# Minibinder variants against a bacterial DUF5615 domain-containing protein

Target, a DUF5615 domain-containing protein: MIKLLADENFDNTIIRGLLRRQPNIDIIRVQDTELSGANDPTVLAWAAKENRILLTHDVATITRYAYERIAKEQAMPGVIEVVSGSQVGRVIEDILMLLECSFDGELADQIYYLPLP

Starting binder: MSDKEKVKEFFKKRIRELPKKPTESQVEKVFVDFGKENPDLRDSFQRNLKEFLSVVREELRGLGLSKVEANYHAVAGFRAFLKYVAENQ

Here is the predicted structure of the unmutated complex.
């Protein structure tokens, strides 16, 4: 039931691996939506409107804007930060674990860093 | 008591016995012990996983963990449970 949005520069190898493991995952890419080329606040606002958790490699600007939304009591369904250069198989397993372990909304208002420790 | 109630009571009791701000390893041990001590409840646990992990997260936050930390520990615990069950079928 959790829905995902992959940031424009998010590693497509991870997305393909997720869909190979679970074809029914609801994941879309920013570049495949009306958001292509949009700035970070616009992407986060759209993710919130669509109730999608954002997958990104951007640990600086996305993180700041996500916390700004929380501080303003604006919807923030969640952000998953994937460390660049992480082993793809490990990241795929960790995302699948988060999805398996959580009801929709349970990851809201938080930023999660992968790989899991 | 129903299987769901037995699972919830196990996790509530064992997590509440942990120290404040429990480590990931301490939480993992609770999950491994669940699998070891309750082989007949393993399937019920997995079929209702999200419900039980919501209970686990709530208890962990009561011990001082943040929402994110509680999520990390709950996921780590479930991963440890799956590893234990796979190795001890």
């Amino acid at each position: 039931m959790i829905k995902l949005l992959a940031d424009e520069n998010f590693d497509n190898t991870i997305i393909r691996g997720l869909l190979r493991r679970q074809p029914n995952i609801d994941i879309i890419r920013v570049q495949d939506t009306e958001l292509s080329g949009a700035n970070d606040p616009t992407v986060l606002a759209w993710a919130a409107k669509e109730n999608r958790i954002l997958l990104t490699h951007d640990v600086a600007t996305i993180t700041r804007y996500a916390y700004e939304r929380i501080a303003k009591e604006q919807a923030m369904p969640g952000v998953i930060e994937v460390v660049s250069g992480s082993q793809v198989g490990r990241v795929i397993e960790d995302i699948l674990m988060l999805l398996e372990c959580s009801f929709d909304g349970e990851l809201a208002d938080q930023i999660y860093y992968l790989p899991l420790p | 008591m129903s299987d769901k109630e037995k699972v919830k009571e196990f996790f509530k009791k064992r997590i509440r016995e942990l120290p404040k701000k429990p480590t990931e390893s301490q939480v993992e041990k609770v999950f491994v012990d669940f699998g070891k001590e309750n082989p007949d409840l393993r399937d019920s646990f997995q079929r209702n996983l999200k419900e039980f992990l919501s209970v686990v997260r709530e208890e962990l936050r009561g011990l001082g963990l943040s929402k994110v930390e509680a999520n990390y520990h709950a996921v780590a615990g479930f991963r440890a449970f799956l590893k234990y069950v796979a190795e001890n079928q």

All structures and binding outcomes here are computed predictions, not measurements.

## K50N/R57T

Both edits lie in binder helix 3. K50 rests against target E100, S102 and F103, while R57 forms a salt bridge with target E106 and hydrogen bonds to S102 and the C101 backbone. K50N/R57T is a large predicted loss for binding relative to the start. The variant has no reliable bound structure. Two short, neutral side chains probably cannot replace the reach and charge of the originals.

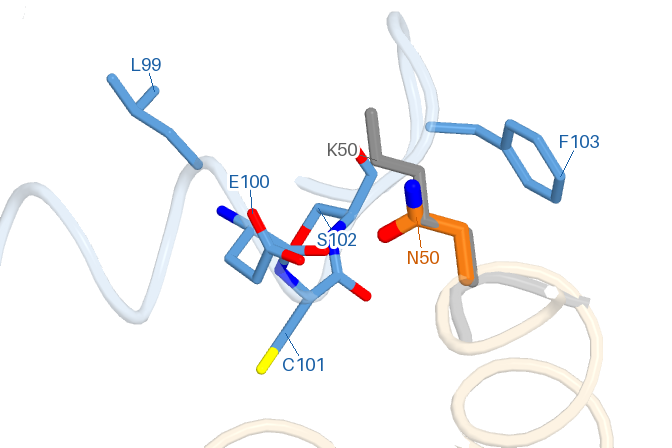
K50N overlaid on the starting pose, with the old side chain in gray, the new one in orange and target L99 to F103 in blue. Here and below, any dashes link polar atoms that lie close in one sampled model; only those that persist from model to model count as bonds in the text.

## E51L/S54F

In the same helix, binder E51 only grazes target F103, and binder S54 hydrogen-bonds to target E106. If E51L/S54F is tested, it is expected to come out far behind the starting design. It cannot be placed on the target with confidence. Phenylalanine lacks the serine hydroxyl and may crowd E106, though either edit could contribute.

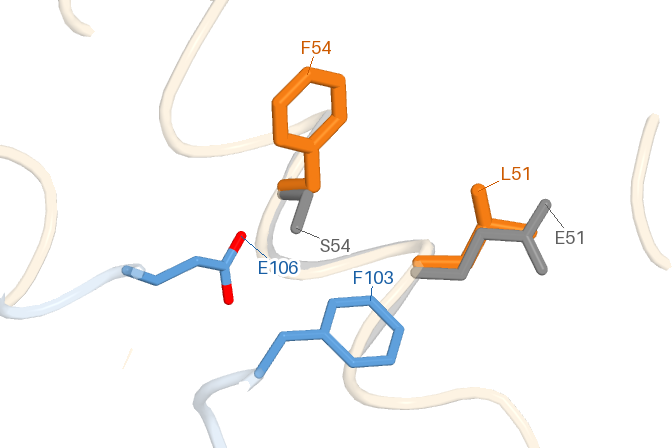
E51L/S54F overlaid on the starting pose, beside target F103 and E106.

## K50D/R57L

This variant replaces the binder lysine beside target E100 and the binder arginine paired with target E106. With K50D/R57L, the binder's predicted hold on the target loosens sharply. No dependable pose emerges. Aspartate would bring negative charge to an already acidic patch, and a leucine side chain can make none of arginine's polar contacts, so both edits are plausible causes.

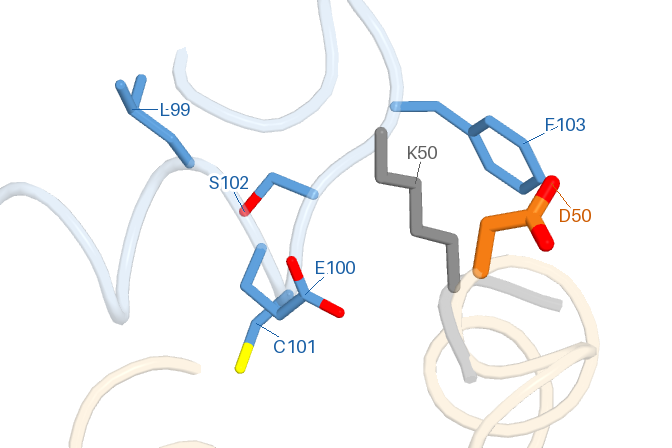
K50D superimposed on the starting pose, near target E100, S102 and F103.

## L49D

Binder L49, in helix 3, lies against target E100 and C101. L49D is a large loss for predicted binding, so the starting design remains the best so far. The modelled complex is too uncertain to show new contacts. Aspartate probably both removes a nonpolar contact with C101 and repels E100.

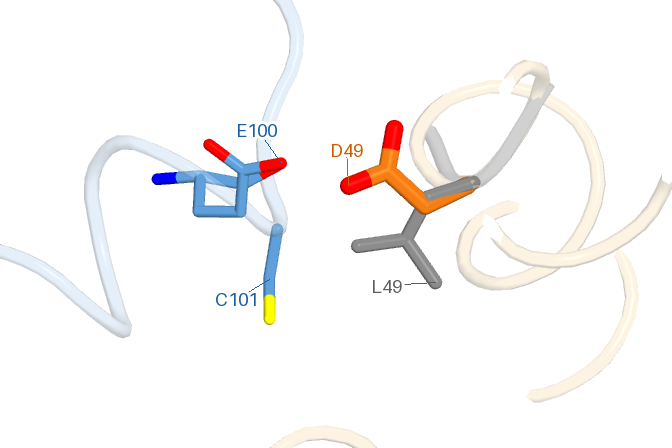
L49D superimposed on the starting pose, next to target E100 and C101.

## L53M/F78Y

Binder L53 in helix 3 touches target C101, and binder F78 in helix 4 touches target M97 and C101. By prediction, L53M/F78Y should come out ahead of the start, and it becomes the best design so far. Both new residues keep the same partners, so the contacts do not explain the gain. Flexible methionine may fit better around C101, while tyrosine retains the aromatic ring and adds a hydroxyl.

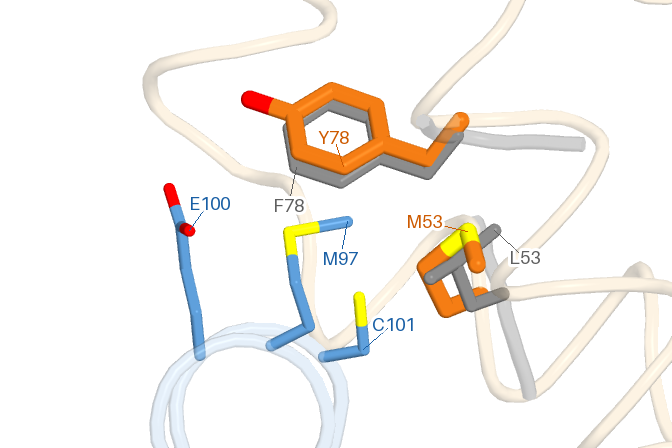
L53M/F78Y with target M97, E100 and C101.

## S54E

Binder S54 supplies a hydrogen bond from helix 3 to target E106. With S54E, the modelled grip on the target is far looser than in the best design so far. The new glutamate sits close to E106, and trading a hydrogen bond for repulsion between two acids is the likely cause.

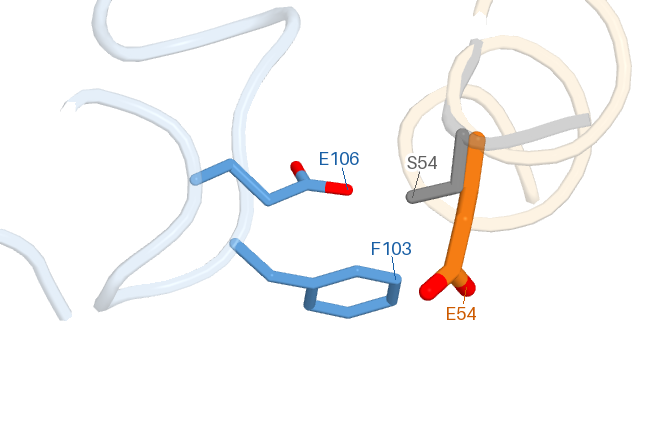
S54E beside target F103 and E106.

## Y78F

This edit restores phenylalanine at binder position 78, where tyrosine lies against target M97 and C101. Y78F is predicted to be roughly binding-neutral, and Y78 stays. The phenylalanine ring touches the same two residues, so the hydroxyl appears dispensable. Because this variant differs from the start only by L53M, the earlier gain probably comes mainly from the methionine.

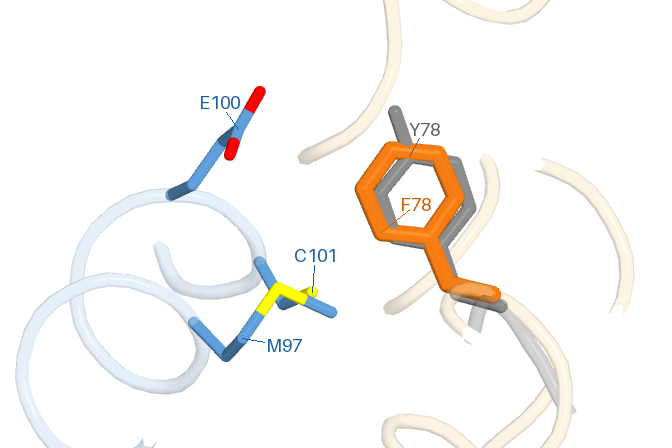
Y78F with target M97, E100 and C101.

## E24K

Binder E24, in helix 2, makes only glancing contact with target P117. E24K is expected to finish ahead of the best design so far, and it is carried forward with L53M/F78Y. Lysine also scarcely reaches P117, so no new contact accounts for the result. P117 ends the target chain as modelled, and a positive side chain may suit its terminal carboxylate better than a negative one.

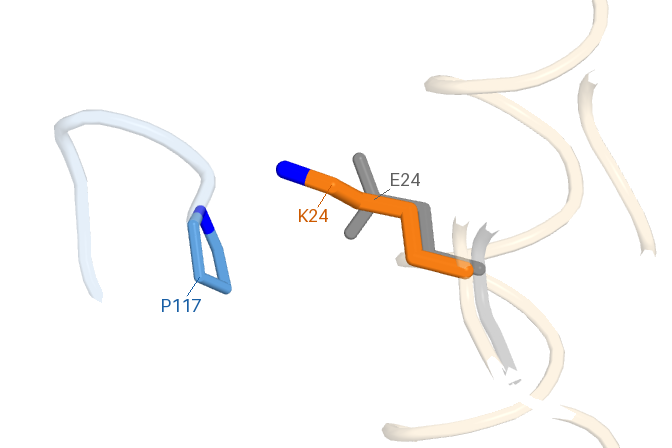
E24K near target P117.

## K24Y/V75D

Binder K24 brushes target P117, while binder V75 in helix 4 nestles among target M97, C101 and L116. With K24Y/V75D, the computed hold on the target weakens greatly. There is no trustworthy pose to inspect. Burying an aspartate among nonpolar side chains is probably costly, although losing the lysine's charge may also matter.

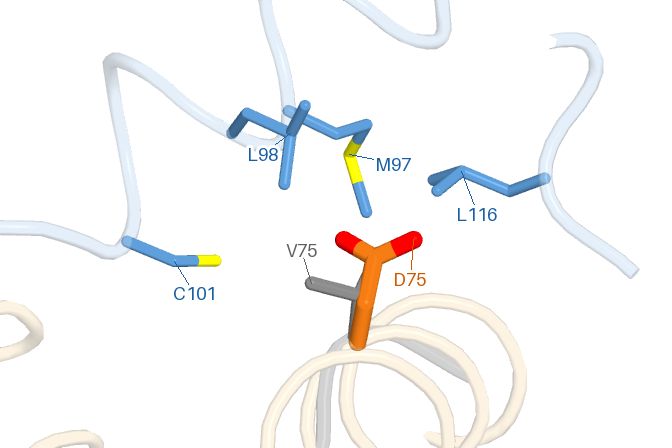
V75D overlaid on the earlier design's pose, with target M97, L98, C101 and L116.

## K50I

In the best design so far, binder K50 runs along target E100, C101, S102 and F103. K50I is a major loss for predicted binding. Isoleucine reaches only S102 and F103, and binder E51 loses its contact with F103. The position seems to need lysine's length, its positive charge near E100, or both, which also fits the variants containing K50N and K50D.

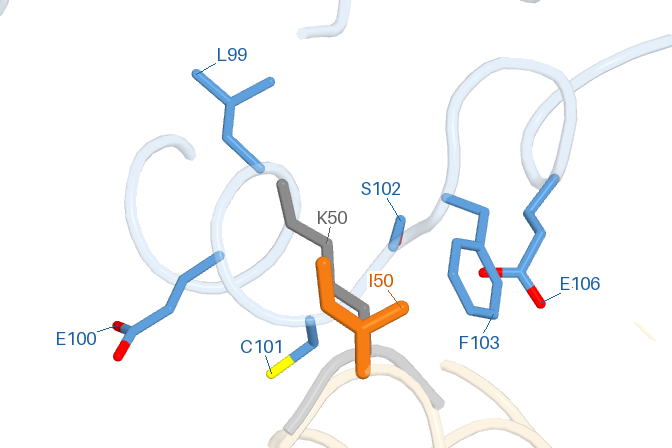
K50I with target L99 to F103 and E106.

## E51Y

Binder E51, in helix 3, leans on target F103. If tested, E51Y is predicted to come out about level with the best design so far, and it is not kept. Tyrosine also rests on F103, and binder K24 gains a hydrogen bond to the backbone of target P117. An aromatic ring here apparently offers little that glutamate does not.

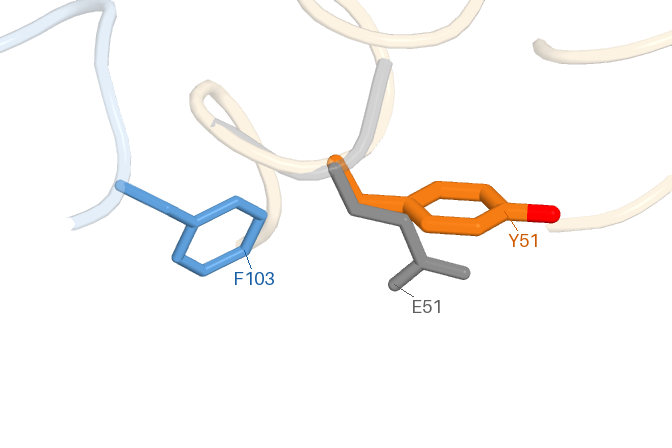
E51Y beside target F103.

## N71Y/Y78K

In helix 4, binder N71 touches target Y112, while binder Y78 covers target M97 and C101 and, in the best design so far, hydrogen-bonds to target E100. With N71Y/Y78K, the binder's predicted hold loosens greatly.

Binder Y71 contacts target L98, L107 and Y112 and hydrogen-bonds to S102 and the L98 backbone. Binder K78 keeps M97 and forms a salt bridge with E100, but binder positions 49, 75 and 78 all lose contact with target C101. The new interactions may not make up for disturbed packing around that cysteine, though neither edit can be singled out.

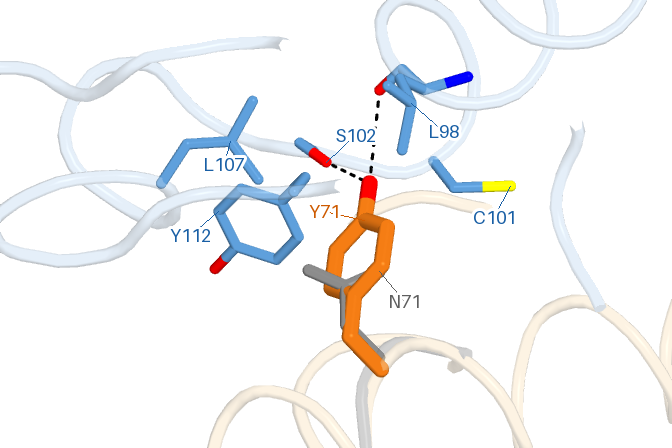
N71Y among target L98, C101, S102, L107 and Y112.

## L49M/E51Y

Binder L49 sits against target E100 and C101, and binder E51 against target F103. L49M/E51Y is a predicted loss for binding. Both new side chains only skim those partners. Since E51Y alone is about neutral in the same design, L49M is the likelier cause, alone or in combination. Branched leucine may fill this spot better than methionine.

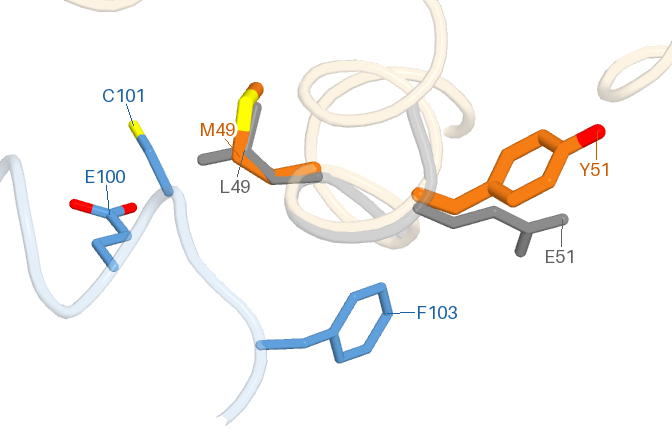
L49M/E51Y with target E100, C101 and F103.

## G35A/Y72E

Binder G35, in helix 2, has no consistent contact with the target. Binder Y72, in helix 4, lies on target L116 and P117 and hydrogen-bonds to the Y113 backbone. G35A/Y72E is expected to come out ahead of the best design so far, and both edits are carried forward.

Binder E72 touches target Y112 and P117. Binder K24 now rests on P117 and hydrogen-bonds to its backbone, while binder V75 loses target C101. A35 still makes no steady contact. Alanine may stabilize helix 2, and the smaller, acidic E72 may help K24 settle, but their contributions cannot be separated.

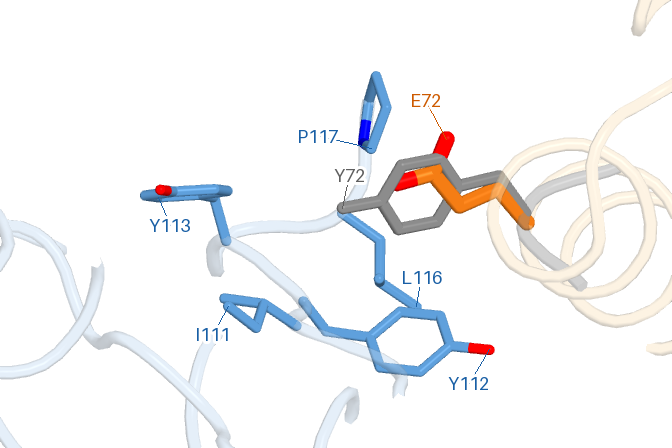
Y72E with target Y112, Y113, L116 and P117.

## S44T/V75L

Binder S44, in helix 3, makes no lasting target contact, and binder V75 now touches target M97 and L116. With S44T/V75L, the modelled hold is essentially unchanged, and neither edit is kept. T44 likewise has no regular partner. L75 adds contacts with target L98 and C101, while binder Y78 loses its hydrogen bond to target E100. Position 75 seems to tolerate a slightly larger aliphatic side chain.

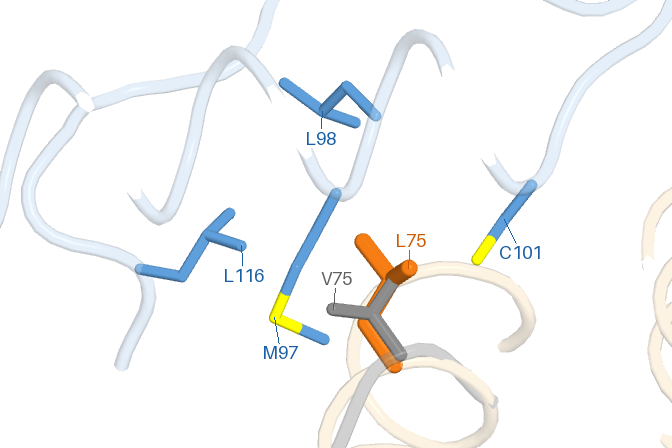
V75L among target M97, L98, C101 and L116.

## V75F/R79H

Binder V75 meets target M97 and L116. One turn along helix 4, binder R79 forms a salt bridge with target D94, touches M97 and lies near the like-charged R90. V75F/R79H is a large computed loss for binding.

F75 touches M97 and C101 but not L116, and H79 retains only M97. Binder K24 also stops packing against target P117, and binder V68 and E72 both lose target Y112. The bulky ring may shift helix 4, and the missing salt bridge may add to the cost.

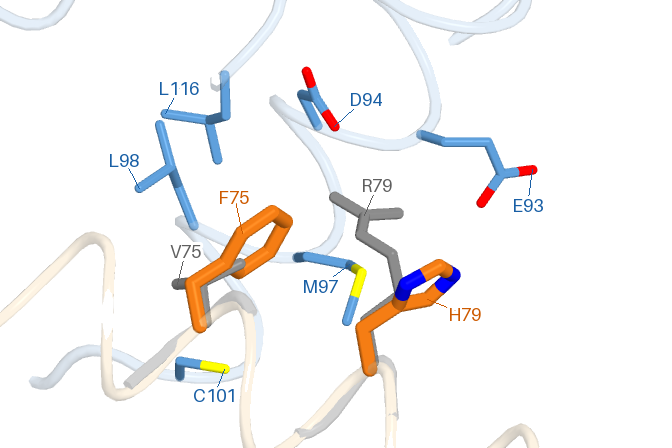
V75F/R79H with target D94, M97, C101 and L116.

## Overall best design

The best design is the start with E24K/G35A/L53M/Y72E/F78Y. Its modelled interface is confident, and its predicted binding is far better than that of the start.

Final binder: MSDKEKVKEFFKKRIRELPKKPTKSQVEKVFVDFAKENPDLRDSFQRNLKEFMSVVREELRGLGLSKVEANEHAVAGYRAFLKYVAENQ

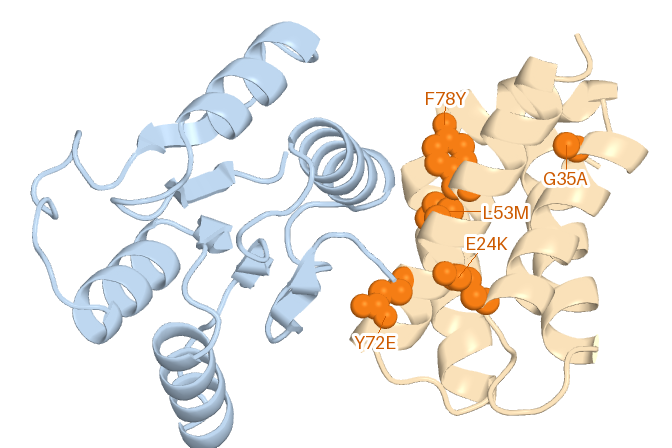
The whole final complex, with the target in pale blue, the binder in pale orange and side chains that differ from the start as orange spheres.

## What this target wants from a binder

The predictions favor an interface carried by binder helices 3 and 4, with nonpolar packing over target M97, C101 and L116. On the binder, that means leucine at 49, methionine at 53, valine or leucine at 75, and tyrosine or phenylalanine at 78.

Around this patch, they favor partners for the target's acids: a long, positive K50 beside target E100, a small hydrogen-bonding S54 and a positive R57 at target E106, and R79 at target D94. Single edits support K50 and S54, whereas the evidence for the arginines comes from contacts and paired edits.

Further along, binder K67, V68, N71 and E72 cover target Q110, Y112 and P117. Lysine is preferred to glutamate at binder position 24, and A35 and E72 are favored as a pair. Binder position 51 accepts glutamate or tyrosine.

The predictions argue against acids at binder positions 49 and 54 and, less directly, at 50 and 75. They also disfavor shortening K50, and variants that remove R57 or R79 or put bulky rings at 54, 71 or 75, although each of those rings appears only alongside a second edit.